Recognizing a phenylalanine loop on a Providencia TetR/AcrR regulator

A phenylalanine sits in a short loop of a TetR/AcrR family transcriptional regulator from Providencia, with an arginine close by on either side. This patch is the target site for a 66-residue minibinder. Every complex described here is a computed model, and every outcome is a prediction drawn from those models, not a measurement.

Target sequence: MKKLTKACWIKAGFDVLDTEGHTRFSSEHIARKLNVTRGSFYHHFKNREEYVRTLLECWELEYTQQMLALANSAHTLDDILKKYLDVASQKHPSREVAIRAWALNDPIVSEYQQRVDETRLAFVTQKLNRLFIPRHYTDMLSKLIHLCFIGGQMSGDRHNNQEFNQLILDALRLKARLFNF

Starting binder: MSKTKEEFAKDLAKFLVRKKLISAEQGKAIKENLEESEDEGIVDDFFEYARKQMSEEDYEEFLREQ

Modelled complex:
């Protein structure tokens, strides 16, 4: 029998979230998809809570920390934000949607979702400080961009995020008009 | 005594406020942003912004004061 790794379980868990949603997330269902016994689960994870936390830590790392680090490798504000949106658009939004829906009723998932939202908002705020406008406008724009990104994942044509990306970029271009006050 | 890039940027922000090329409120935001930012590009972005706010004569005046 081929040896399963902890990484195999993590990938299978995400595949279930992406394609079936959080209501199908169970060690029994995932073991069946991996063609192993449910007992094999306990070789890698003490319990469901450990599995969920490990999975969400991987999600937080890949979909937040690594994406923000890649965006931050660009030089100008415009290029940083374009790269952030480009890197984010390369990810299908189904994982984000599934985890946010899951967070509505699961306090562990809610903890991770809240932390991710705070981290992403703080990143946008930090970058908008490079506009050199009064802080109340920076705070307003940061919240609008953050909510627009979430809205783009959750509503409309989720497979066509170019409209929402353009909306975000257009909001940033309003900086010249804001300085006409 | 040589100035750091950040110290030079803060002095330039003060100059811009004094010349009324930016508002006092903008000057406060710039100072706070330069001090608090972990973003290495913020100072270069500020220099680019500041050059757009100044005539050649304004910039020469600033340099003479340094």

At the outset, binder residues I30 on helix 2 and I42, D45, F46 and Y49 on helix 3 surround that phenylalanine, F132. The binder's E32 and E36 form salt bridges with target R135, D39 with K127 and R130, and D45 with R130. Each step makes one edit to the incumbent, the best design so far.

The first step, I30V, is predicted to be tolerated, with no clear gain or loss. Valine, one carbon smaller, still meets target F132, although binder Y49 loses its contact with that ring. The starting design remains the incumbent.

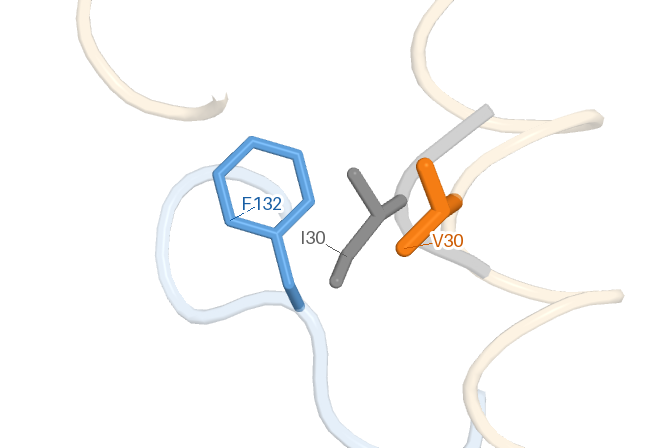
I30V beside target F132, with the old side chain in gray, the new one in orange and the target in blue. In every panel, a dashed line is a polar contact in that particular model; the text goes by what most predictions agree on, which may be fewer bonds.

E25Y, on helix 2, is predicted to be damaging and is dropped. The glutamate rests against target P134, whereas the tyrosine variant cannot be placed reliably, so its contacts offer no explanation.

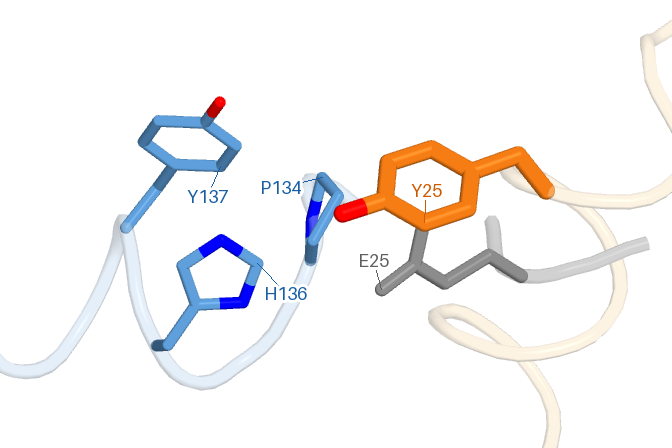
E25Y with target P134, H136 and Y137.

E36L, farther along the same helix, is predicted to destabilize the complex. Leucine cannot replace the glutamate's salt bridge to target R135, a plausible cause, though the variant's modelled pose is too uncertain to confirm it. E36 stays.

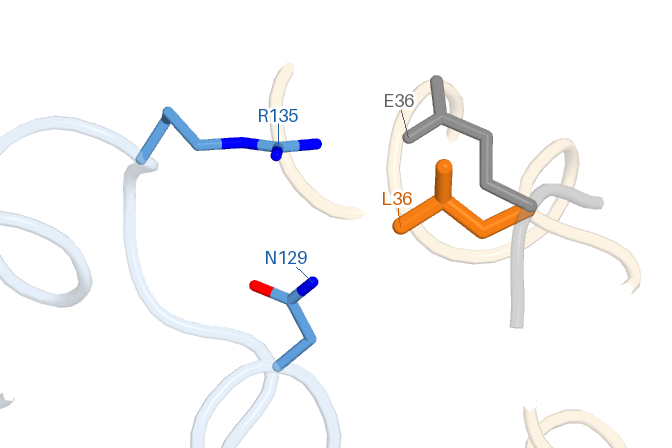
E36L with target N129 and R135.

With D45A, on helix 3, the modelled interface improves greatly. The aspartate pairs with target R130 and touches F132; alanine gives up both interactions and simply lies against R130. Meanwhile binder D39 gains contact with target Q126, and binder I42 with target N129. The smaller side chain may let its neighbours settle against the target, repaying the lost salt bridge. This design becomes the incumbent.

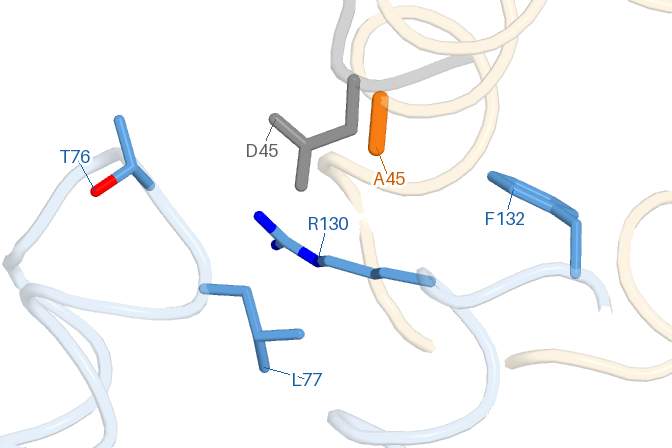
D45A with target T76, L77, R130 and F132.

I30V, now made alongside A45, is predicted to be advantageous and is carried forward. Valine again keeps the contact with target F132, while binder N33 loses a hydrogen bond to target R135. These contacts do not explain the gain, but the contrast with the first step suggests that an edit's value depends on the residues around it.

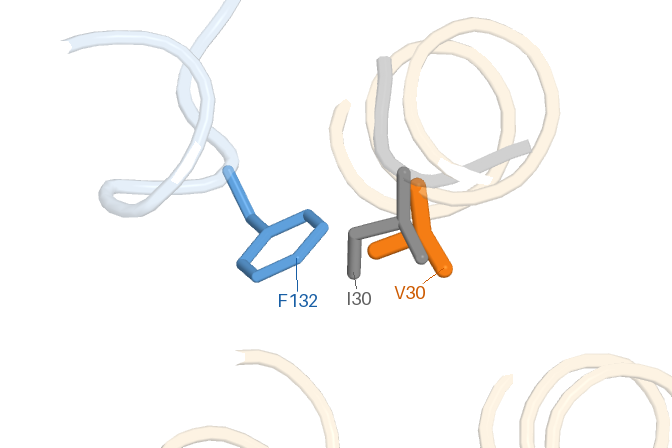
I30V in the A45 background, with target F132.

I42D, on helix 3, is predicted to be severely damaging. Isoleucine lies across target N129, R130 and F132, whereas aspartate offers only a salt bridge to R130. Helix 2 picks up some contacts, but binder N33 parts from F132, and D39 no longer nestles against target Q126 and K127. An ion pair seems a poor substitute for nonpolar bulk beside the aromatic ring, where a charge would be costly to strip of water. I42 is retained.

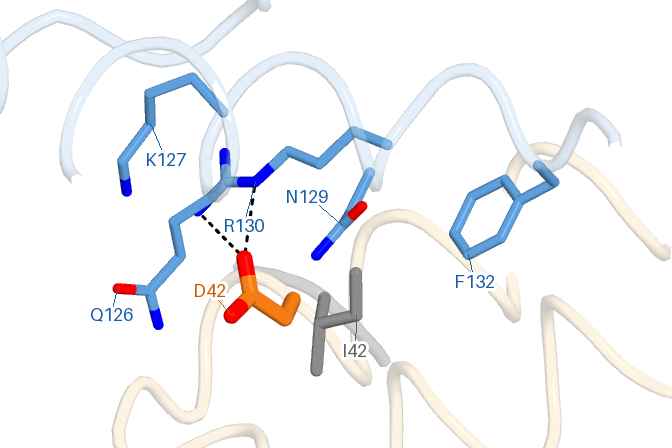
I42D with target Q126, K127, N129, R130 and F132.

Q26N, on helix 2, is predicted to stabilize the complex and joins the incumbent. The glutamine, which touches target P134 in the starting design, has no consistent partner by this stage, and asparagine only grazes F132, I133 and P134. Binder A29, however, now reaches F132, while E25 leaves P134. The shorter amide may let helix 2 fit more closely around the phenylalanine.

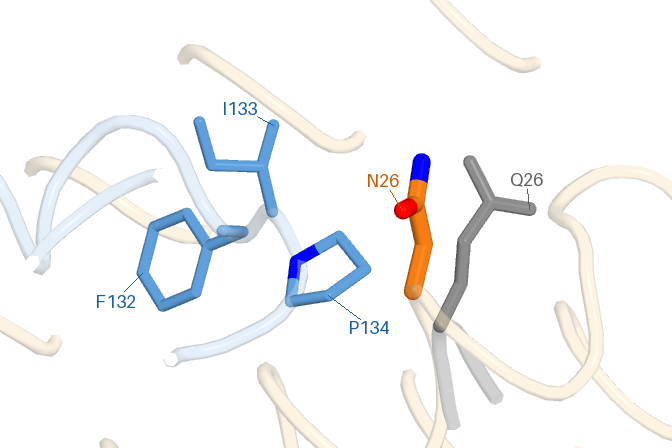
Q26N with target F132, I133 and P134.

With F46L, on helix 3, the modelled interface deteriorates, and the incumbent stands. Leucine still contacts target F132, but binder I42 loses touch with target N129. An aliphatic side chain probably matches F132 less well than a flat ring does.

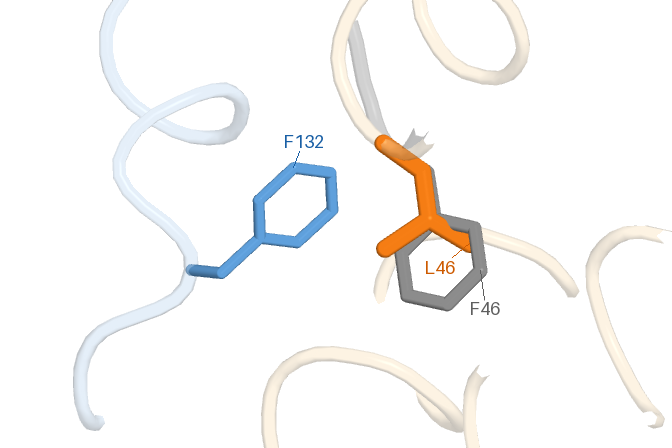
F46L with target F132.

F46T is predicted to destabilize the complex markedly and is discarded. The small, polar threonine scarcely reaches target F132, the binder shifts on the target, and I42 again loses target N129. Taken with leucine, this suggests that position 46 needs enough hydrophobic volume to keep the binder seated.

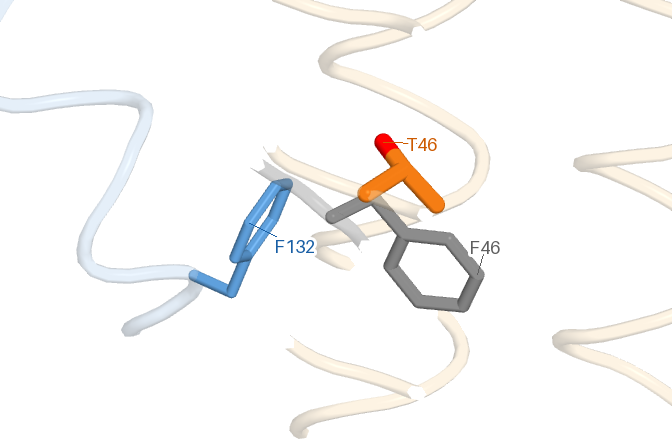
F46T with target F132.

Y49M, a turn farther along helix 3, is predicted to be damaging. Methionine keeps the tyrosine's contact with target F132 and adds L131 and F181. Binder I22 and N26 also reach F181 and E25 regains target P134, but I42 loses target R130. The wider footprint apparently does not make up for the missing ring or the disturbance at I42, and Y49 stays.

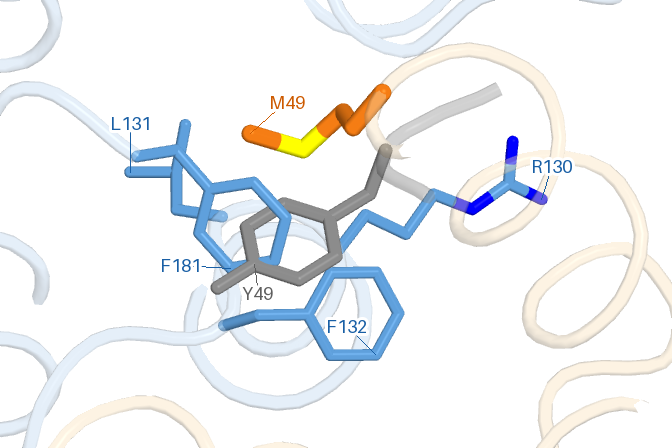
Y49M with target R130, L131, F132 and F181.

On making G41P, early in helix 3, the modelled interface deteriorates sharply. Both residues merely brush target R130, yet with proline, binder A29 loses target F132 and I42 loses target N129. Proline restricts the backbone and lacks an amide hydrogen, so it may distort the way this helix is presented. The glycine is kept.

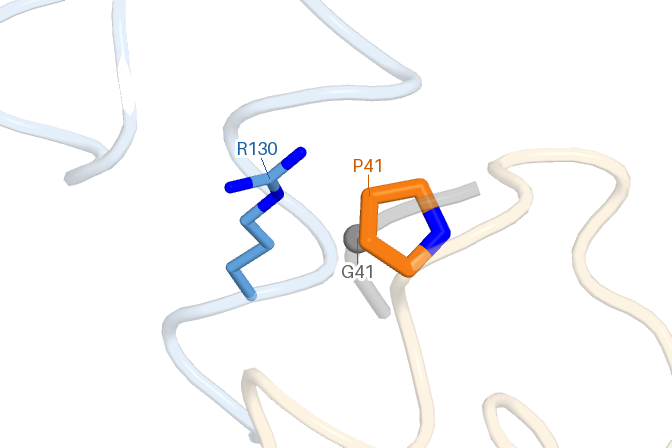
G41P with target R130.

F46W is predicted to destabilize the complex, leaving the incumbent unchanged. Tryptophan still meets target F132, binder A45 now touches that ring too, and E25 regains target P134. However, binder A29 and N33 lose F132, and I42 loses target R130. The larger indole may crowd the cluster, so aromatic character alone seems insufficient.

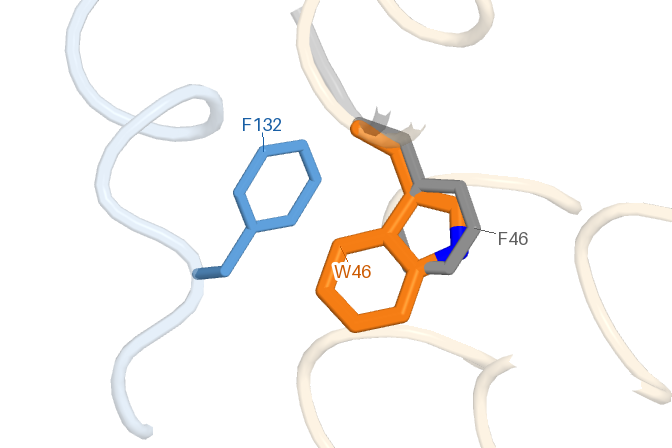
F46W with target F132.

A45W is predicted to be highly damaging and is set aside. Tryptophan keeps the alanine's contact with target R130 and extends to H75 and T76, while binder D39 loses its close fit against target K127. Bulk here plausibly props the two surfaces apart, even as it touches more of the target.

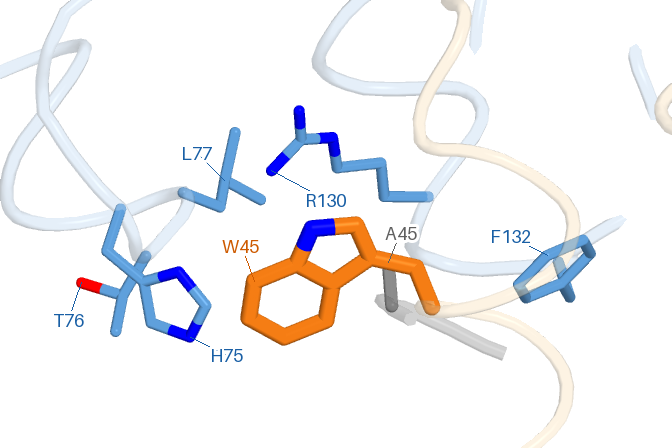
A45W with target H75, T76, L77, R130 and F132.

With N26L, the modelled interface deteriorates. Leucine leans on target P134, where asparagine only skims the loop. Binder E25 returns to P134 as well, and A29 loses F132, reversing the exchange that accompanies Q26N. Contact with the proline may come at the expense of contact with the phenylalanine. N26 remains.

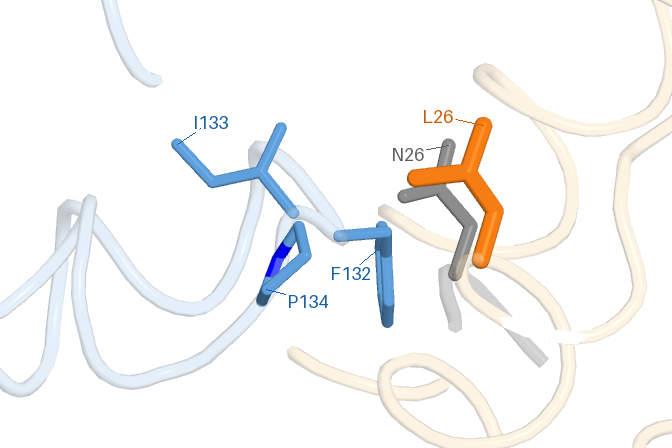
N26L with target F132, I133 and P134.

A45E is predicted to be damaging and is not adopted. Glutamate lies against target R130 as alanine does, and adds a salt bridge to it and a hydrogen bond to the backbone of target L77. These contacts alone do not account for the result. Since aspartate, glutamate and tryptophan all fare worse than alanine, the likeliest reading is that this position favors a small, uncharged side chain.

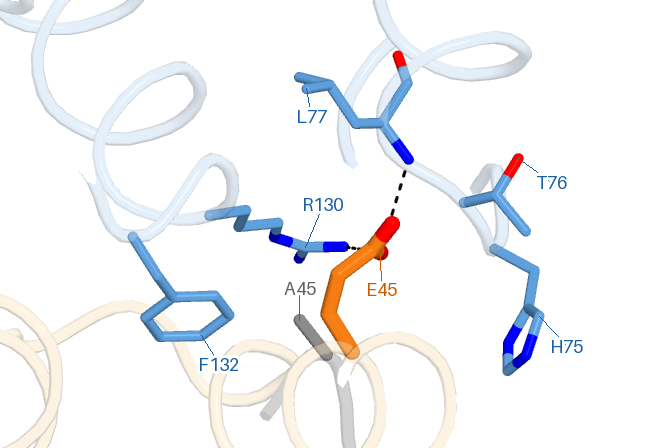
A45E with target H75, T76, L77, R130 and F132.

The best design overall carries Q26N, I30V and D45A. Its interface is modelled with confidence and is predicted to be far better than that of the starting binder.

Final binder: MSKTKEEFAKDLAKFLVRKKLISAENGKAVKENLEESEDEGIVDAFFEYARKQMSEEDYEEFLREQ

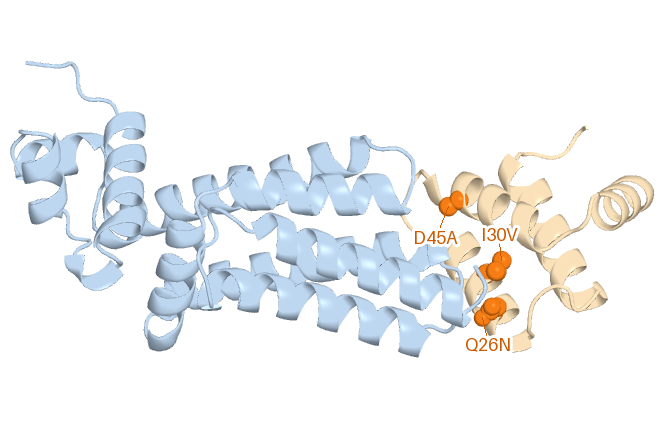
The final complex, with the target in pale blue, the binder in pale orange and the side chains changed by Q26N, I30V and D45A as orange spheres.

The predictions favor a binder that encloses target F132 in a close-fitting, largely nonpolar cluster, built from A29, V30 and N33 on helix 2 and I42, F46 and Y49 on helix 3. Position 42 does better with isoleucine than with an acid, 46 with phenylalanine than with the smaller or larger residues tried, and 49 with tyrosine than with methionine. Around this core, binder N33 hydrogen-bonds to the backbone of target N129, and acidic residues meet the target's basic rim: E32 and E36 pair with R135, and D39 with K127 and R130. Of these polar positions, only 36 is tested by an edit. The models also favor compact side chains beside the core, namely alanine at 45 and asparagine at 26. They disfavor charge or bulk at 45, leucine at 26 or 36, tyrosine at 25 and proline at 41. On this target, a snug fit around the phenylalanine appears to be worth more than an extra salt bridge to R130 or a broader footprint.